# Fitting an antibody to a greasy patch ringed with charge

This site on a DUF1653 domain-containing protein asks for two kinds of chemistry at once. Its helices display a tryptophan and several aliphatic side chains, with lysines and acids close by. A binder has to cover the nonpolar surface without stranding those charges away from water. Every structure and outcome here is computed, with binding judged from predicted complexes and not from measurement.

Target: MDDARIKAQKDAQGWASVMAGNVYRHFKGGLYVVQGVAVHSETAELLVIYTSKDDPRKMWARPLEMFVSSVDKKKYPRAKQKKRFEKVKAVRNE

Starting antibody Fv: VH: QVQLLESGGGLVQPGGSLRLSCAASGFTDSILLMSWVRQAPGKGLEWVSGILEVSDSEYYADSVKGRFTISRDNSKNTLYLQMNSLRAEDTAVYYCARLGYHFKKFDYTEYWGQGTLVTVSS VL: QSVLTQPPSASGTPGQRVTISCSGSSSDVEHYDISWYQQLPGTAPKLLIYKDDDRSSGVPDRFSGSKSGTSASLAISGLQSEDEADYYCSAWEFSNPYWVFGGGTKLTVL

Folding the sequences together gives this model.
Amino acid sequence: MDDARIKAQKDAQGWASVMAGNVYRHFKGGLYVVQGVAVHSETAELLVIYTSKDDPRKMWARPLEMFVSSVDKKKYPRAKQKKRFEKVKAVRNE
Amino acid sequence: QVQLLESGGGLVQPGGSLRLSCAASGFTDSILLMSWVRQAPGKGLEWVSGILEVSDSEYYADSVKGRFTISRDNSKNTLYLQMNSLRAEDTAVYYCARLGYHFKKFDYTEYWGQGTLVTVSS
Amino acid sequence: QSVLTQPPSASGTPGQRVTISCSGSSSDVEHYDISWYQQLPGTAPKLLIYKDDDRSSGVPDRFSGSKSGTSASLAISGLQSEDEADYYCSAWEFSNPYWVFGGGTKLTVL
């Protein structure tokens, strides 16, 4: 258990270094800012910590694997985005 | 089962252009990074360019910056390298390399294609 | 800028232990993940070691990596004739994915 959490902490730092501060669009239209990547203290699971762009007090956590996964086209056949969250380049400076 | 297949190499004169493609198939893990790495005849490996999946950030070696452009078409699982203003020193086999990540194992996977030859000669 | 230096050649006899060094600036080797690759003639490189000392799947445990200060090493114990190949180190990290390769080492099995 401790070895898994040690590995997870190192990987969380790496993922955060390339995700934190970026704005992502959820496939249902919302905009979110990634604040970091955390390790679930009980399970060692990697969690993306993000906030709503229009209200930073709304803080969310989602498993990293789910955050970077593709949209289920069977459930959402009309979704335009391939990925559940896609990085938005134009709004980074806000 | 997994495959990276490069194409688009060939003979070109100095100052010319080529576009390389790398088609990925059979992968079930999450992609982290795709890169182009080249090897001149009889020489070592040289990283050329890379693109990170989660940020779409593009990175270039100083030797190709301003002349080469990396891009992806996620709908086709294809990586591209647009090479402009080619020089003799760009002659090499160009490999596509894919770094993936297994979230439950906290482990990387890495695959390379077999390469495509680019020859820049007058 | 970042340069990883390897000896151009190394040699050993079957059964022997050989090491191949990879050195660079202190910030390059100390702070980045070091990988090692084997390249047989006419083939693409094969990953042996990543994250300094983790073996890739299917790589025998007679291959090992280590890092100390500004130098990293690949050790091959129980040297075999099929180990004759070119070996490369590389440095990489998430936050700045400039992938740097060493110049390569030709290993000859005598």

H: and L: mark the heavy and light chains, and residues without a prefix belong to the target. Numbering runs sequentially along each chain, not by an antibody scheme.

At the start, H:L32, H:V54, H:Y101, H:F103 and L:F94 gather around W15, while H:E53 pairs with K83. A script chooses the swaps, and each round is compared with the incumbent, the best design so far.

## Round 1: H:Y101->L

Predicted affinity increases with H:Y101->L, making it the incumbent. The CDR-H3 tyrosine hydrogen-bonds to D11 and lies against W15, whereas leucine meets L64 and E65 in a shifted pose. H:Y108 takes over the bond to D11 and H:L52 reaches W15, though H:F103 loses W15, L64 and V68. The gain may belong to the whole rearrangement more than to leucine itself.

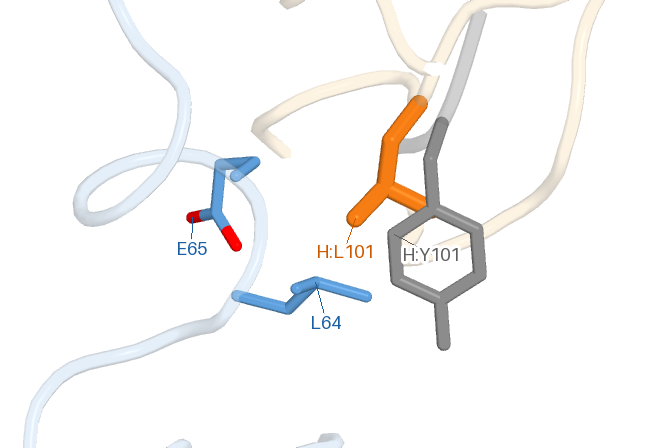
H:Y101->L near L64 and E65, with the old binder laid onto the new pose; old side chains are gray, new ones orange and target residues blue. Dashes in these pictures mark polar contacts in a single prediction; the description keeps to bonds found in a majority of the models.

## Round 2: H:S30->Y

The calculation strongly disfavors H:S30->Y. This CDR-H1 serine sits against E65 and hydrogen-bonds to its backbone, and with tyrosine no reliable pose emerges. As the incumbent is seated, there may be no room for a ring here.

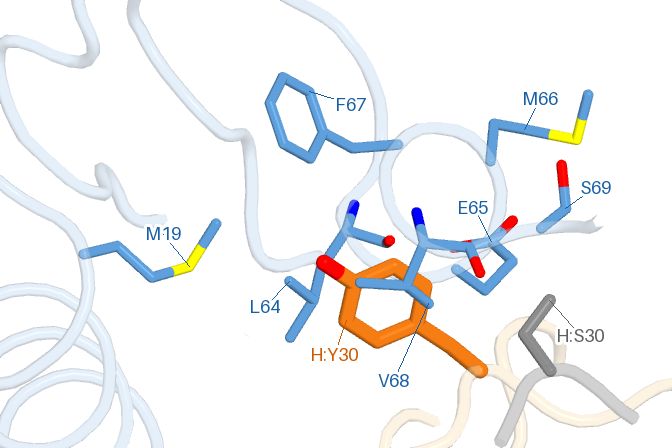
H:S30->Y laid onto the incumbent's pose, beside M19 and the stretch from L64 to S69.

## Round 3: L:F94->L

L:F94->L comes out about level in the prediction, so phenylalanine stays. Both side chains cover G14, W15 and V18 from CDR-L3. This spot seems to need nonpolar bulk, aromatic or otherwise.

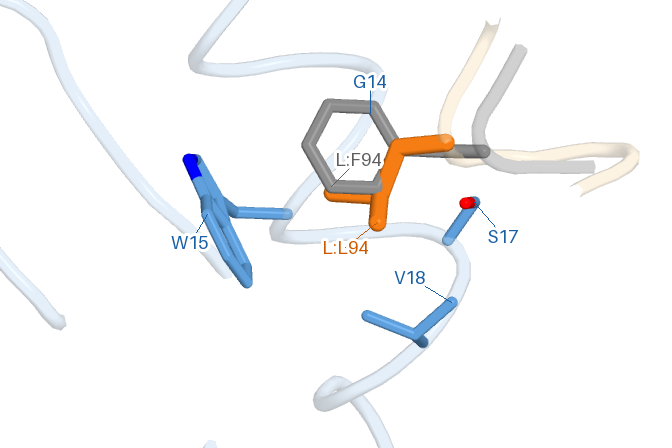
L:F94->L beside G14, W15, S17 and V18.

## Round 4: H:D56->G and L:F94->L

Together, H:D56->G and L:F94->L are far inferior by the score. The CDR-H2 aspartate only grazes K87, the phenylalanine covers the W15 helix, and the variant cannot be placed with confidence. Since the leucine was tolerated alone, suspicion falls on the glycine or the combination. Glycine may make the loop too flexible.

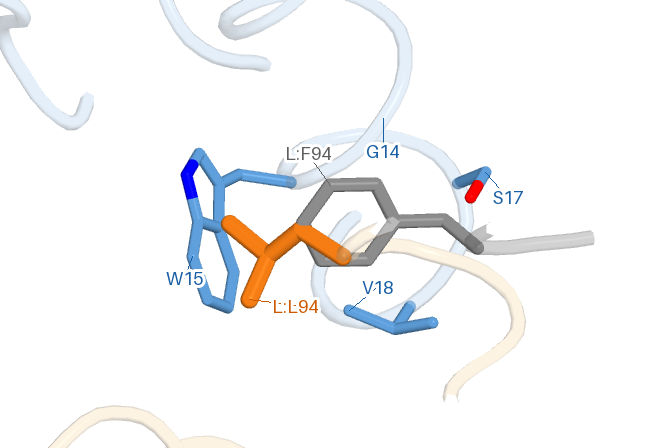
L:F94->L laid onto the incumbent's pose, near G14, W15, S17 and V18.

## Round 5: H:E53->D

The modelled interface deteriorates with H:E53->D. Glutamate forms a salt bridge from CDR-H2 to K83, while the aspartate variant's placement is uncertain. Aspartate keeps the charge but is one methylene shorter, which may matter in this pose.

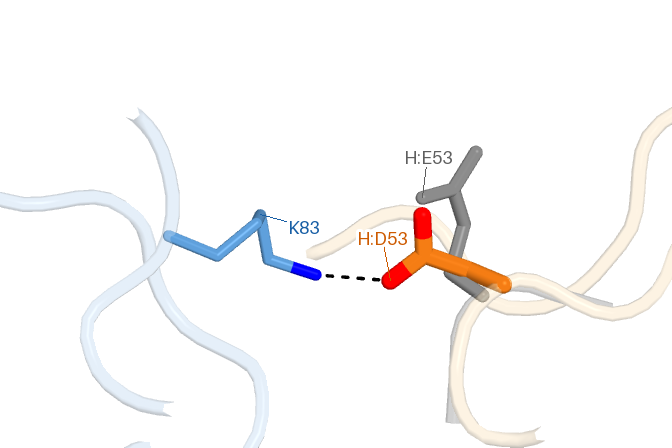
H:E53->D beside K83.

## Round 6: L:N96->D

L:N96->D comes out far behind in the prediction. This CDR-L3 asparagine has no persistent contact with the target, yet adding a charge leaves the model without a dependable pose. The contacts do not explain the loss.

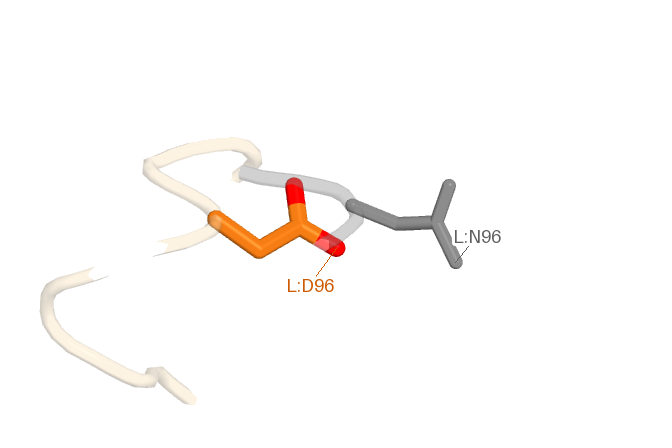
L:N96->D laid onto the incumbent's pose, with no target residue close enough to draw.

## Round 7: H:L52->R

Predicted affinity decreases sharply with H:L52->R. The CDR-H2 leucine rests on W15 and V18, and the arginine variant finds no convincing fit. Burying a long, charged side chain on this nonpolar surface is probably too costly.

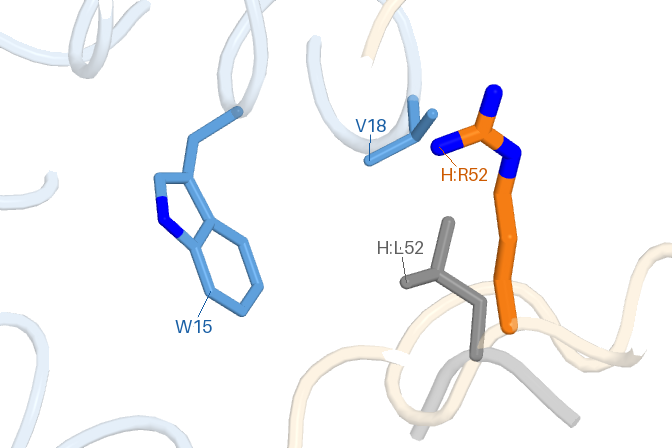
H:L52->R beside W15 and V18.

## Round 8: H:L32->Y and H:F106->W

The pair H:L32->Y and H:F106->W is disfavored by the calculation. In the incumbent, the CDR-H1 leucine touches W15 and L64, and the CDR-H3 phenylalanine lies along E45 and E65. The variant's pose is unresolved. Both swaps add bulk, so crowding is plausible, but neither can be singled out.

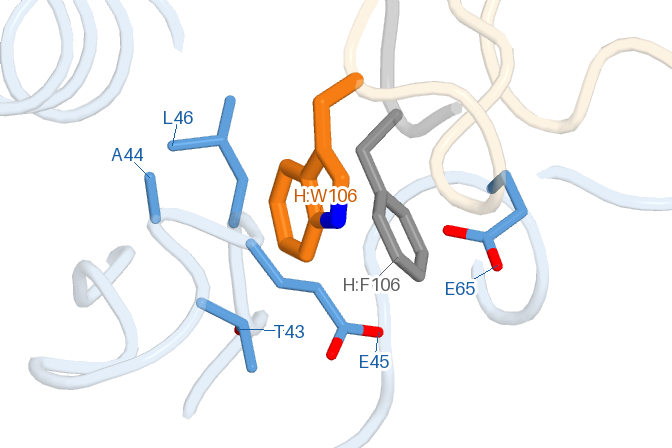
H:F106->W laid onto the incumbent's pose, near T43, A44, E45, L46 and E65.

## Round 9: H:S55->T and L:Y32->Q

The modelled interface improves with H:S55->T and L:Y32->Q, and both are carried forward. Threonine keeps the serine's contact with V18 and offers an extra methyl, though a backbone hydrogen bond to K87 disappears. In CDR-L1, tyrosine only brushes K10, while glutamine makes a backbone hydrogen bond with it. Either swap could account for the gain.

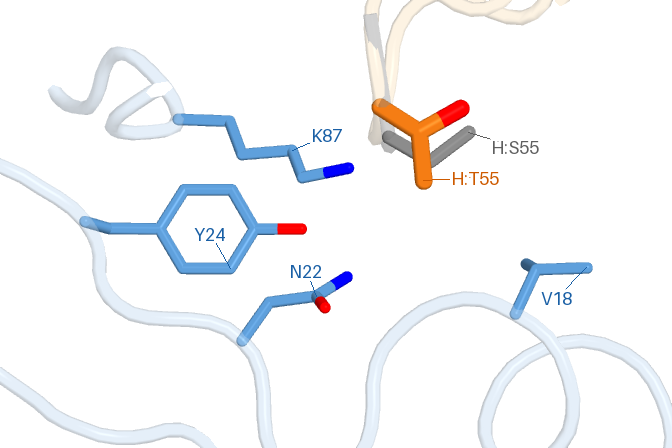
H:S55->T among V18, N22, Y24 and K87.

## Round 10: H:S57->D

H:S57->D is superior by the score and joins the incumbent. Serine hardly reaches K87, but aspartate forms a salt bridge with it. Nearby, H:V54 gains V68 as H:T55 lets go of V18. Giving the lysine an opposite charge is the likeliest source of the benefit.

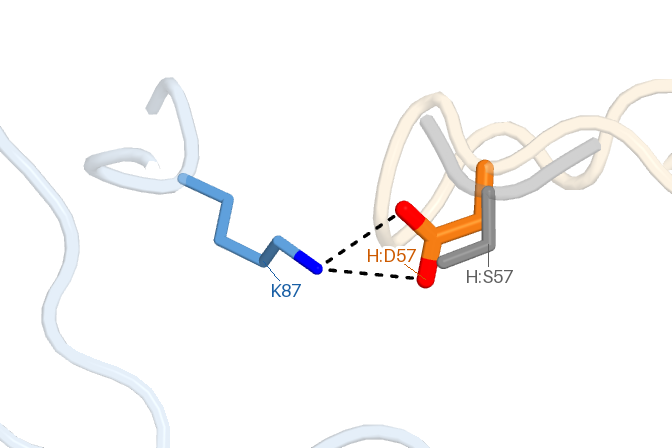
H:S57->D beside K87.

## Round 11: H:L101->Y and H:F106->H

Predicted affinity is essentially unchanged by H:L101->Y with H:F106->H, and the incumbent stands. The pose shifts as tyrosine trades the leucine's L64 and E65 for D11, W15 and L46, hydrogen-bonding to D11. Histidine leaves the phenylalanine's place by E45 to touch A8 and bond to the backbone of A44. H:F103 regains W15 and L64, but H:S30 loses E65 and H:L52 loses W15. The gains and losses appear to cancel.

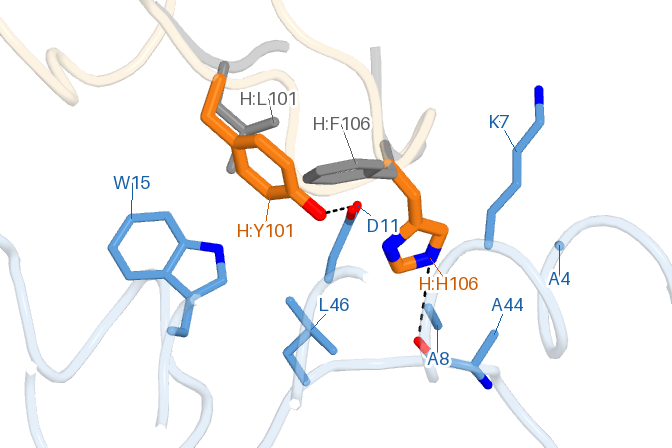
H:F106->H and H:L101->Y near A4, K7, A8, D11, W15, A44 and L46, with the old binder laid onto the new pose.

## Round 12: H:E53->D and H:L101->Y

Combining H:E53->D with H:L101->Y comes out ahead in the prediction, and both are kept. Tyrosine again moves to D11, W15 and L46 as the pose shifts, H:F103 recovers W15 and L64, and H:S30 leaves E65. Aspartate holds the salt bridge to K83, though without the glutamate's backbone bond and nonpolar contact.

The same aspartate was disfavored in round 5, so its effect seems to depend on its surroundings. This round does not separate the two swaps.

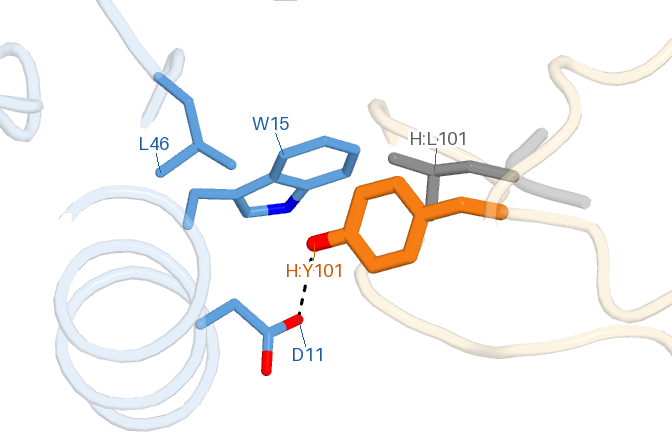
H:L101->Y near D11, W15 and L46, with the old binder laid onto the new pose.

## Round 13: H:S30->Y

The calculation favors H:S30->Y, which enters the incumbent. Serine now only skims V68, whereas tyrosine spreads over both V68 and W15. In round 2, where this swap fell far behind, the serine was held against E65. The change of pose has probably opened a space that the ring can fill.

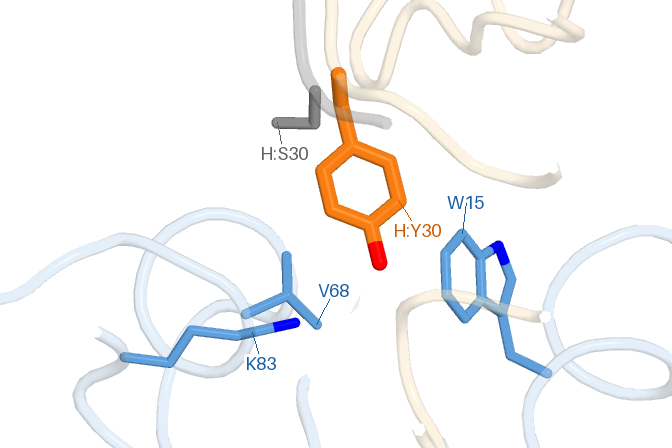
H:S30->Y near W15, V68 and K83.

## Round 14: H:D53->E

H:D53->E is about equal by the score, so aspartate remains. Glutamate keeps the backbone hydrogen bond that aspartate now makes with K83, but the salt bridge passes to H:D56. Contacts from H:V54 to V68, H:N74 to K82 and L:S95 to S17 drop out. Either acid seems workable here, perhaps because K83 still has a charged partner.

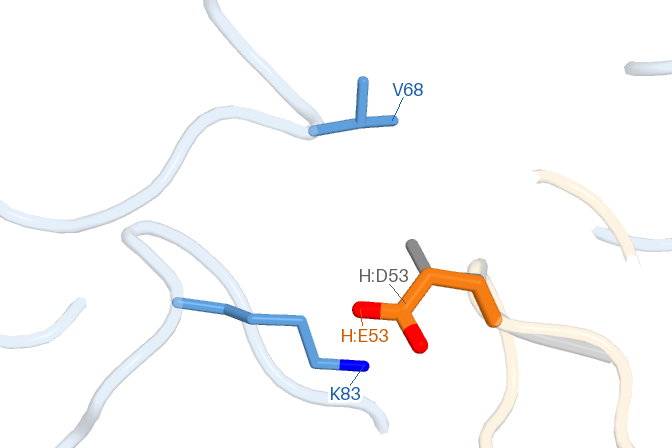
H:D53->E near V68 and K83.

## Round 15: H:D53->G

The modelled interface deteriorates severely with H:D53->G, and the swap is discarded. Glycine keeps neither the salt bridge nor the backbone bond to K83, and the pose shifts. H:V54 loses Y24 and V68, and H:T55 loses V18. The acid probably anchors this stretch of CDR-H2, although glycine's flexibility may add to the damage.

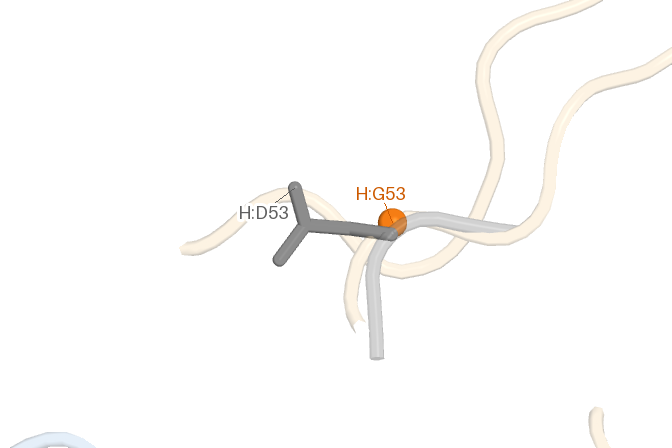
H:D53->G with the old binder laid onto the new pose and no target residue close enough to draw.

## The resulting design

The best design is the incumbent from round 13. It carries H:S30->Y, H:E53->D, H:S55->T, H:S57->D and L:Y32->Q, with H:Y101 back as it began. Its interface is confidently modelled, and it comes out far ahead of the start in the prediction.

Final Fv: VH: QVQLLESGGGLVQPGGSLRLSCAASGFTDYILLMSWVRQAPGKGLEWVSGILDVTDDEYYADSVKGRFTISRDNSKNTLYLQMNSLRAEDTAVYYCARLGYHFKKFDYTEYWGQGTLVTVSS VL: QSVLTQPPSASGTPGQRVTISCSGSSSDVEHQDISWYQQLPGTAPKLLIYKDDDRSSGVPDRFSGSKSGTSASLAISGLQSEDEADYYCSAWEFSNPYWVFGGGTKLTVL

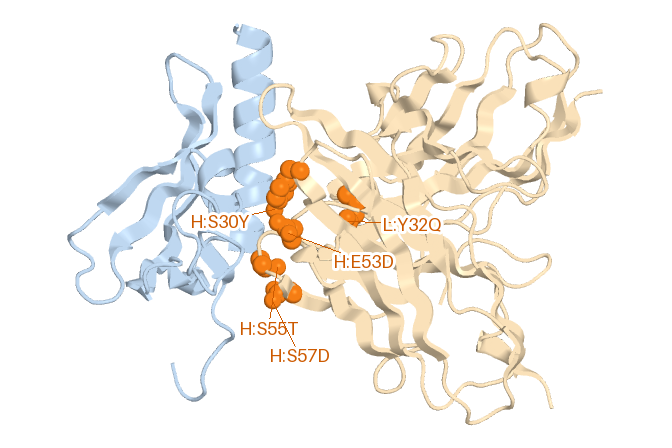
The whole final complex, with the target pale blue, the binder pale orange and side chains that differ from the start as orange spheres.

## What this target wants

The predictions favor a nonpolar cover centered on W15. H:Y30, H:L32, H:V54, H:Y101, H:F103 and L:F94 all meet that tryptophan, with leucine serving about as well at L:94. H:L52 and H:T55 cover V18, H:F103 extends to L64 and V68, and H:F106 lies over A8, A44 and L46.

Around that core, they favor complementary charges: an acid at H:53 for K83 and aspartate at H:57 for K87. L:D33 pairs with K10, and D11 is met by L:K51 and the hydroxyl of H:Y101.

The calculations argue against arginine at H:52, glycine at H:53 and aspartate at L:96. Less directly, they warn against glycine at H:56 and against enlarging H:32 and H:106 together. Preferences also appear to follow the pose: tyrosine at H:30 is favored in the arrangement where H:Y101 faces D11, and strongly disfavored in the one where H:S30 sits against E65.